Designing a minibinder against the Rhizobium copper chaperone PCu(A)C

Target sequence: MTLIKTLGKTLGLTLAAGLLATAAFAHEYKVGELEIVHPASRAMVPGAAVGGGFMEIINHGKSDDTLVSITSPATPDVQLHEMAVTDGVMKMRQLKDGIPVPAGKTVELKKGGLHVMFMNVKTPFKEGDKVPAVLHFQKAGDVKVEFQVGPANGEEMKHDMKDMNGQKPKM

Starting binder: PRKLTPVELELAARRIIREAGVTNREHVDFINFAMLEFYEPGQPPRAMARFLYESLKDMGIDMDEELLYRIARDVYALE

Here is the predicted structure of the unmutated complex.
Amino acid sequence: MTLIKTLGKTLGLTLAAGLLATAAFAHEYKVGELEIVHPASRAMVPGAAVGGGFMEIINHGKSDDTLVSITSPATPDVQLHEMAVTDGVMKMRQLKDGIPVPAGKTVELKKGGLHVMFMNVKTPFKEGDKVPAVLHFQKAGDVKVEFQVGPANGEEMKHDMKDMNGQKPKM
Amino acid sequence: PRKLTPVELELAARRIIREAGVTNREHVDFINFAMLEFYEPGQPPRAMARFLYESLKDMGIDMDEELLYRIARDVYALE
Repeated sequence: MTLIKTLGKTLGLTLAAGLLATAAFAHEYKVGELEIVHPASRAMVPGAAVGGGFMEIINHGKSDDTLVSITSPATPDVQLHEMAVTDGVMKMRQLKDGIPVPAGKTVELKKGGLHVMFMNVKTPFKEGDKVPAVLHFQKAGDVKVEFQVGPANGEEMKHDMKDMNGQKPKM
Repeated sequence: PRKLTPVELELAARRIIREAGVTNREHVDFINFAMLEFYEPGQPPRAMARFLYESLKDMGIDMDEELLYRIARDVYALE
């Protein structure tokens, strides 16, 4: 797959309005010096009300930032969580102050670590759906993304995520 | 005997949680989601129960750890 990240470099020069459209093209998203890569979810089983969200956030800049919150028309309650050990006990903990994105670092939201939780979802996500959301960064501001809904949990989400085509690691 | 698919396991686990007496739908699906996120082969059901208890408590939900242990044990038995 060659079209990829595209093109944003050249088109950015000439098409101010086109820059927003070009960002959607690449399925990688940019805001300030941040790059959001492969926002994805998993199909929810029938009747389920909780969904997950995953992505990579790359801070190409020299300043720290924070993903403060996410909003989505899919639900009024989108939460940021981590798997954490506190006092020797593993738990899933809500990050009410957001997720730090240190300068020059890549932060992964993935199974067993940091992740997004869509709470009280009325319409379960189906494979092939795109879930629109806005990421709210403390310094870089807002960026609209779409979480790409893949297969249901346990099917292809394990080790093969790194090798899948949408998978150009260097974005 | 045929293994359950991941979807069949998730649906069956959801039913087990509800039949154990968890009536709030968001709580049911949080428990099911959290189990799928934390589970690894060989993990004891008591460890899963502790994880669920502490995770629910972080959300302000005080659910009986012994209830969560019975849920985890019954879900593990689906295999």

All structures and binding outcomes here are computed predictions, and none has been measured experimentally.

The first mutant, E10D/E26D/D58F, is predicted to weaken binding greatly. In the starting binder, Glu10 lies against the target's Val45 and Glu26 against its Met119, while Asp58 forms a salt bridge with its Lys91 and a hydrogen bond to its Gln94 backbone. Phenylalanine can make neither bond, but the mutant cannot be placed reliably, so blame is hard to assign.

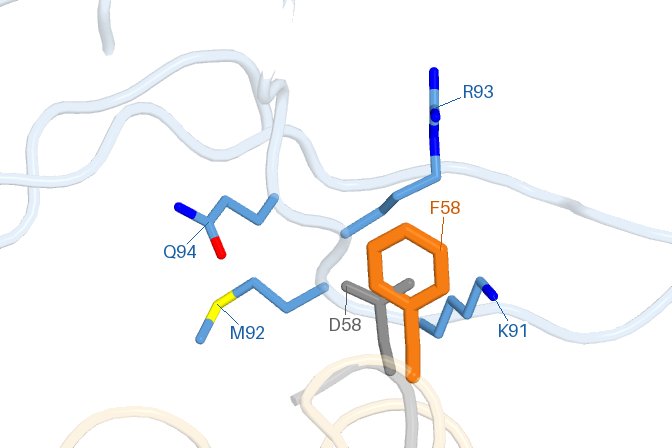
D58F laid onto the earlier pose near target Lys91 and Gln94, with the old side chain gray, the new one orange and target residues blue. The close-ups each come from a single predicted structure, whose polar contacts are dashed; the text goes by what most predictions agree on, which may be fewer bonds.

With L36D, in the binder's second helix, the modelled interface deteriorates. Leucine only grazes the target's Lys111 and Asn153, whereas aspartate forms a salt bridge with its Arg42 and a backbone hydrogen bond to Lys111. Meanwhile, binder Arg14 loses its hydrogen bond to target Gly47. The new bonds may not repay the cost of drawing a charge out of water.

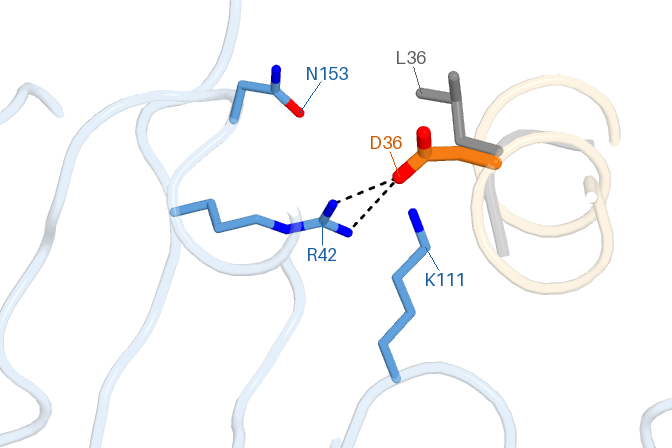
L36D beside target Arg42, Lys111 and Asn153.

D29E is predicted to weaken binding sharply. The binder's Asp29 nestles against the target's Ala48, Ala49 and Val50 and hydrogen-bonds to the Ala49 backbone. Glutamate, one carbon longer, keeps only a contact with Ala49, and binder Leu11 leaves target Val45. In this setting, the longer side chain seems to disturb the fit against the loop.

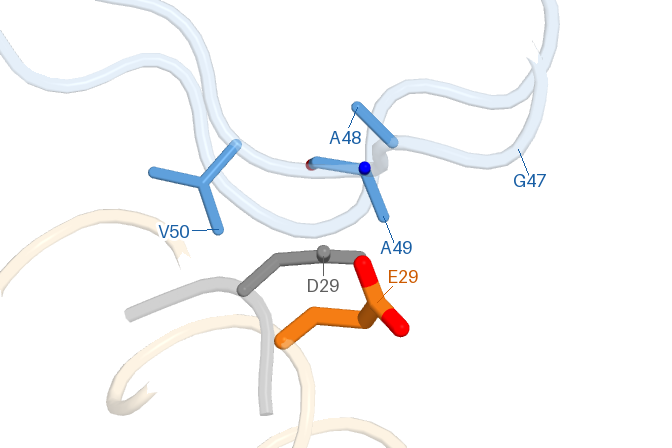
D29E beside target Ala48, Ala49 and Val50.

For E37Q/F51D/E54R, the model predicts much weaker binding and finds no dependable arrangement. Glutamine removes the charge that pairs binder Glu37 with target Arg42. In the third helix, aspartate replaces a ring resting on the target's Met83, Met90, Lys91 and Met92, and arginine puts a positive charge beside that same lysine. Any of these could contribute.

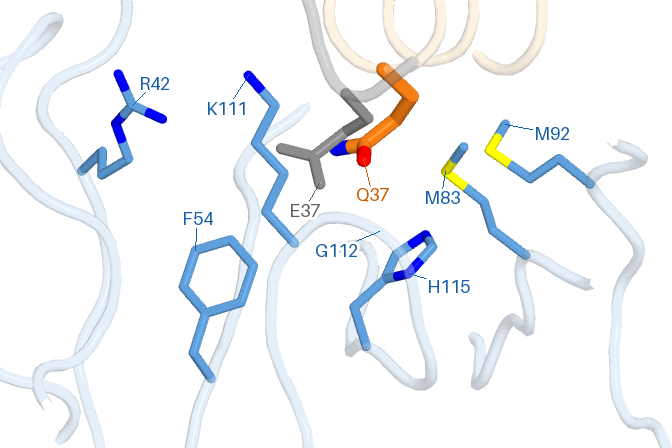
E37Q with target Arg42, Phe54, Lys111 and His115.

E37M is predicted to strengthen binding, and this mutant becomes the working design. Glutamate's salt bridge to target Arg42 and hydrogen bond to the Gly112 backbone disappear. Methionine stays against the target's Lys111 and also reaches its Phe54 and His115. A flexible, nonpolar side chain apparently suits these rings well enough to outweigh the lost bonds.

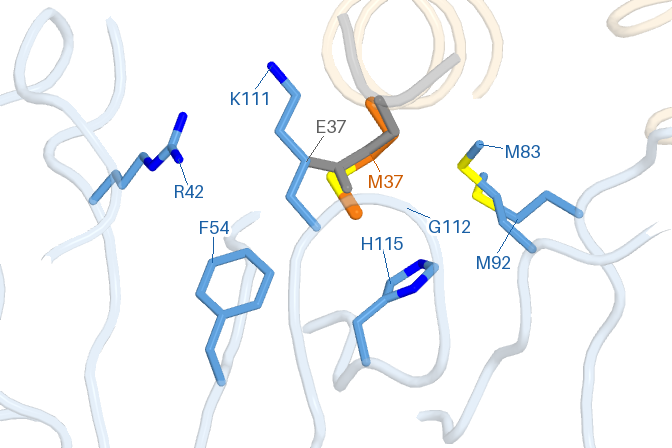
E37M with target Arg42, Phe54, Lys111 and His115.

The modelled interface deteriorates severely with P6E/D29E/F33Y. Binder Pro6 rests on the target's Ala152 and Asn153, while glutamate there hardly meets the target. Glu29 hydrogen-bonds to the target's Ala49 backbone, and Tyr33 trades phenylalanine's contact with target Gly51 for Met92 and His115. Its hydroxyl may be awkward on this largely nonpolar surface, though the effects cannot be separated.

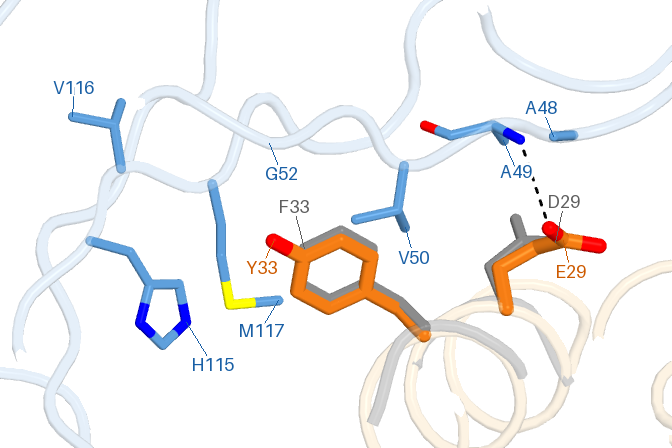
F33Y and D29E near target Ala49, Val50, Gly52 and Met117.

M37F/F51Y/S55G brings a large predicted loss of binding, with no trustworthy placement. A rigid ring replaces the binder's adaptable Met37, and position 51 gains a hydroxyl among the target's methionines. Ser55 had touched target Met92 and hydrogen-bonded to its backbone, and glycine both removes that side chain and tends to loosen helices.

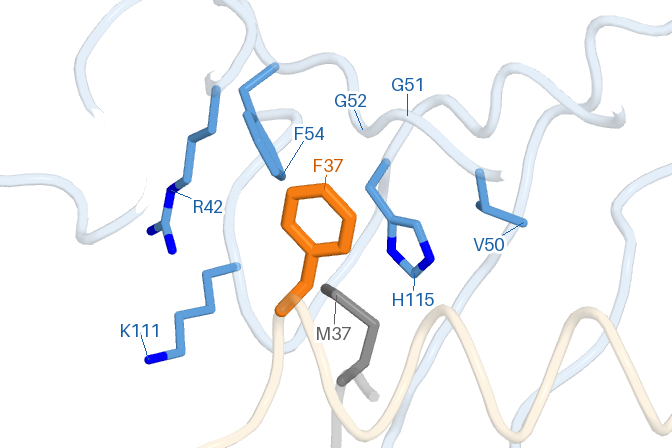
M37F near target Phe54, Lys111 and His115.

Binding is also predicted to weaken greatly with E26Y/F33S/M37Y, whose position on the target is uncertain. Binder Glu26 has no lasting contact to lose, but Phe33 covers the target's Val50, Gly51, Gly52 and Met117. Glycines leave room for a ring to lie close, which serine cannot imitate. Tyrosine may also crowd the site held by binder Met37.

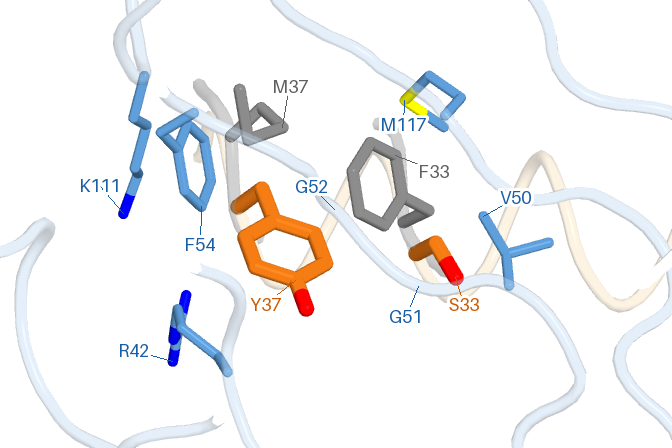
M37Y and F33S near target Val50, Gly51, Gly52 and Phe54.

R25M/E26V/E54Q leaves predicted binding about the same, so the working design stays. The binder shifts, with position 25 still free of steady contact and Val26 now touching target Asn120. Gln54 lies against the target's Val89 and Lys91 just as glutamate does, suggesting that a negative charge is not essential there.

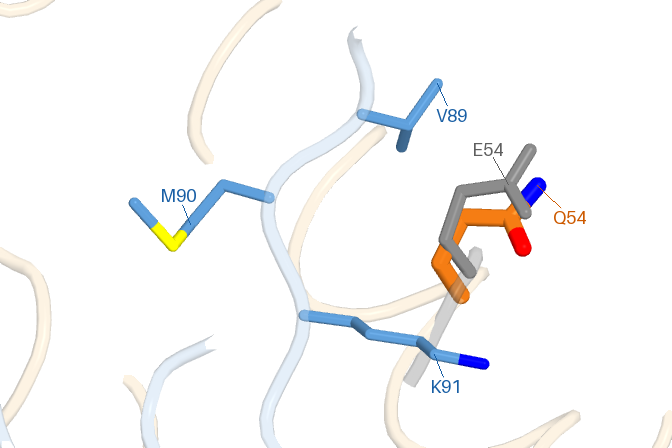
E54Q beside target Val89, Met90 and Lys91.

With R25A/F38I/S55I, the modelled interface deteriorates drastically and no convincing complex emerges. Binder Arg25 has no stable partner, but Phe38 rests on the target's Met83 and Met90. Isoleucine may be too short to replace that ring, and at position 55 it lacks serine's hydroxyl for bonding to the target's Met92 backbone.

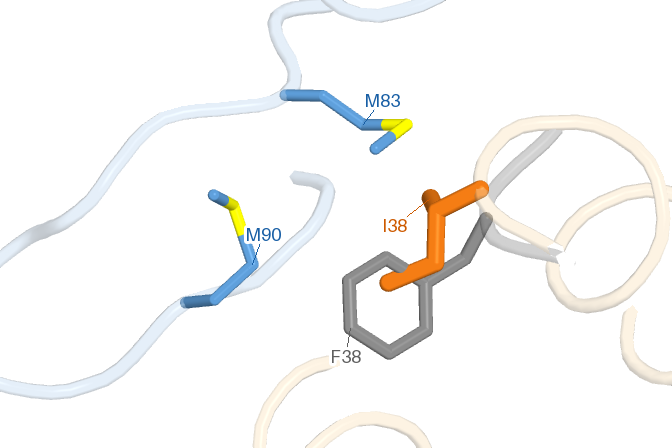
F38I laid onto the earlier pose beside target Met83 and Met90.

L36D, now tried alongside Met37, is predicted to weaken binding. Where leucine merely brushes target Lys111, aspartate forms salt bridges with both Lys111 and Arg42, and the binder shifts. The added contacts do not explain the outcome. Leucine may help by supporting the binder's helix, which aspartate does poorly.

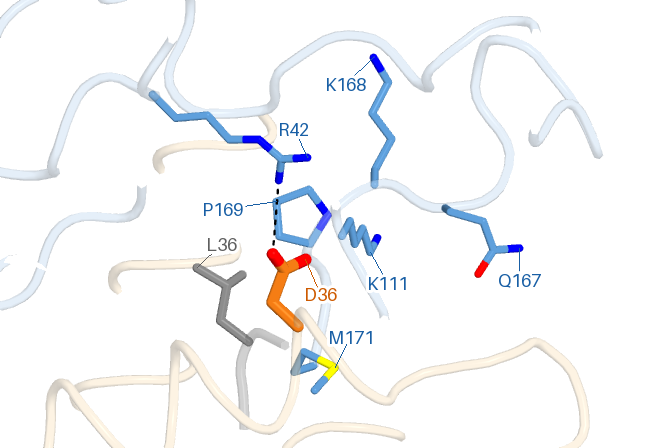
L36D beside target Arg42 and Lys111.

The mutant L11A/R14K/F51Y is predicted to bind far more weakly and has no reliable docking position. In the first helix, alanine trims away the leucine that meets target Val45, while lysine replaces an arginine that only skims the target's Gly47 to Ala49 loop. Tyr51 again adds polarity among target methionines, a plausible cost that is never tested alone.

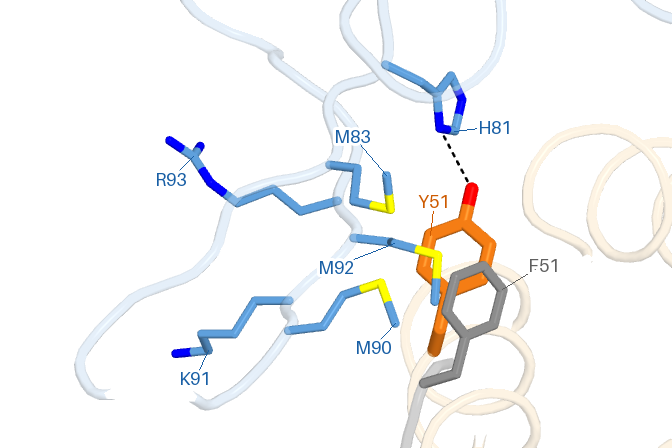
F51Y near target Met83, Met90, Lys91 and Met92.

V7Y/D29I/F33I makes the modelled interface deteriorate steeply. The binder shifts, and Tyr7 adds target Pro46 to valine's contact with Val45. Ile29 leaves target Ala49, while Ile33 gives up the target's Gly51 and Gly52 and meets Met92 and Met119 instead. A branched side chain probably covers the glycines less well than a flat ring.

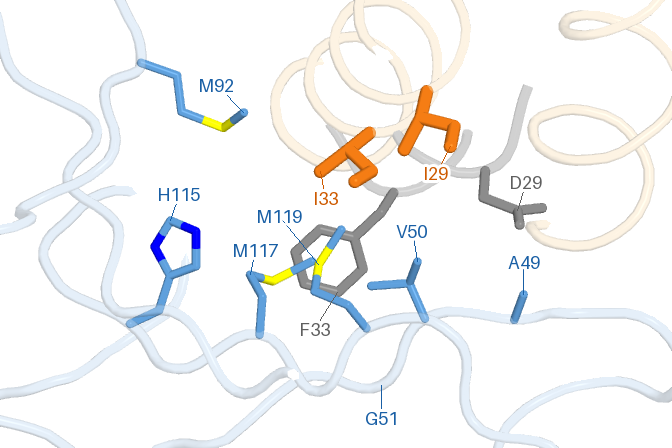
F33I and D29I near target Ala49, Val50, Gly51 and Met117.

A large drop in predicted binding follows E26Q/M37F/F38W. Binder Gln26 makes only glancing contacts. Phe37 keeps target Phe54 but exchanges Lys111 and His115 for Arg42 and Gly52, while Trp38 keeps target Met83 and loses Met90. The binder moves, and its Phe30 leaves target Met117, perhaps because the bulkier neighbors cannot settle together.

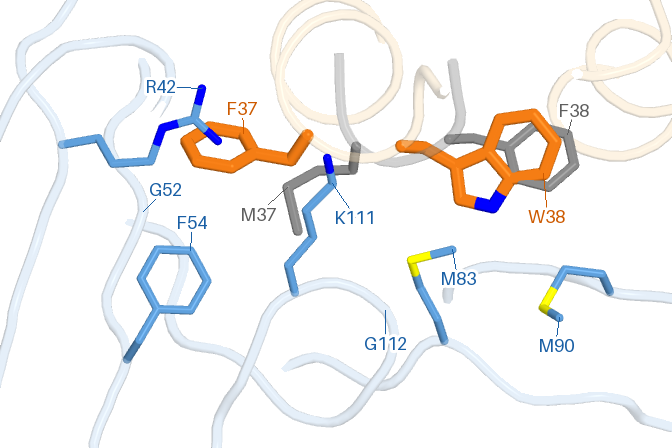
M37F and F38W near target Arg42, Phe54, Met83 and Met90.

R18K/D29E/M59Q is predicted to strengthen binding and becomes the working design. Binder position 18 has no steady contact before or after, Glu29 keeps aspartate's contact with target Ala49, and Gln59 newly brushes the target's Gln79, His81 and Gln94. Elsewhere, binder Val7 gains a backbone hydrogen bond to target Asn153, Glu10 pairs with target Arg42, and Met37 reaches target Met83, although Asp58 loses target Lys91. No single change can take the credit. D29E may be tolerated here because Asp29 already makes fewer contacts than in the starting binder.

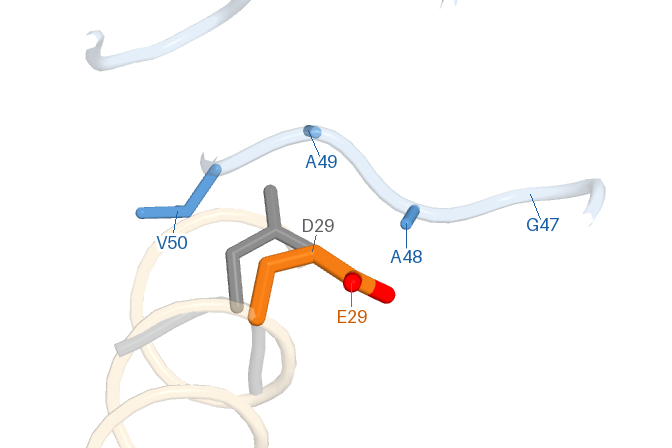
D29E beside target Gly47, Ala48, Ala49 and Val50.

The best design overall carries R18K/D29E/E37M/M59Q and is predicted to bind more strongly than the start, with a confidently modelled interface.

Final binder: PRKLTPVELELAARRIIKEAGVTNREHVEFINFAMLMFYEPGQPPRAMARFLYESLKDQGIDMDEELLYRIARDVYALE

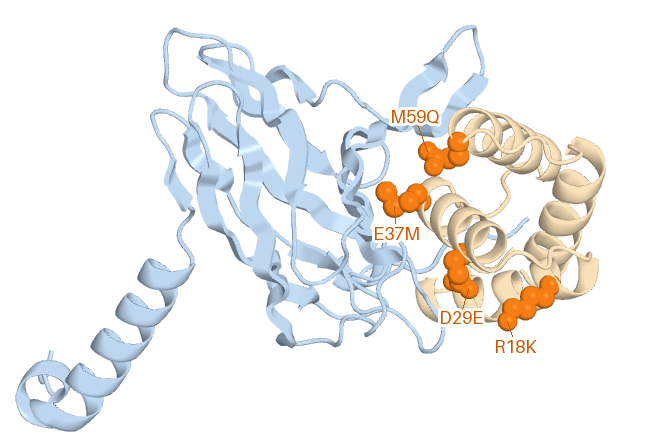
The final complex, with the target pale blue, the binder pale orange and side chains that differ from the start as orange spheres.

The predictions favor a nonpolar center on the binder. Phe30 covers the target's Met92 and Met117, Phe33 lies over its Val50, Gly51 and Gly52, and Phe38 and Phe51 meet its Met83 and Met90. Every mutant replacing Phe33, Phe38 or Phe51 fares much worse, though always with other changes present. The clearest preference is at binder position 37, where methionine against target Phe54 and His115 outperforms glutamate, while aromatic rings appear only in poorer mutants.

Around that center, the predictions favor keeping the binder's nonpolar Val7 and Leu11 on target Val45, acidic Glu10 near target Arg42, and Ser55 and Asp58 bonded to the target backbone at Met92 and Gln94. Binder positions 25, 26 and 54 tolerate some variation, and the choice between aspartate and glutamate at 29 depends on context. The predictions argue against extra bulk or polarity in the center, and against aspartate at 36 despite the salt bridges it offers.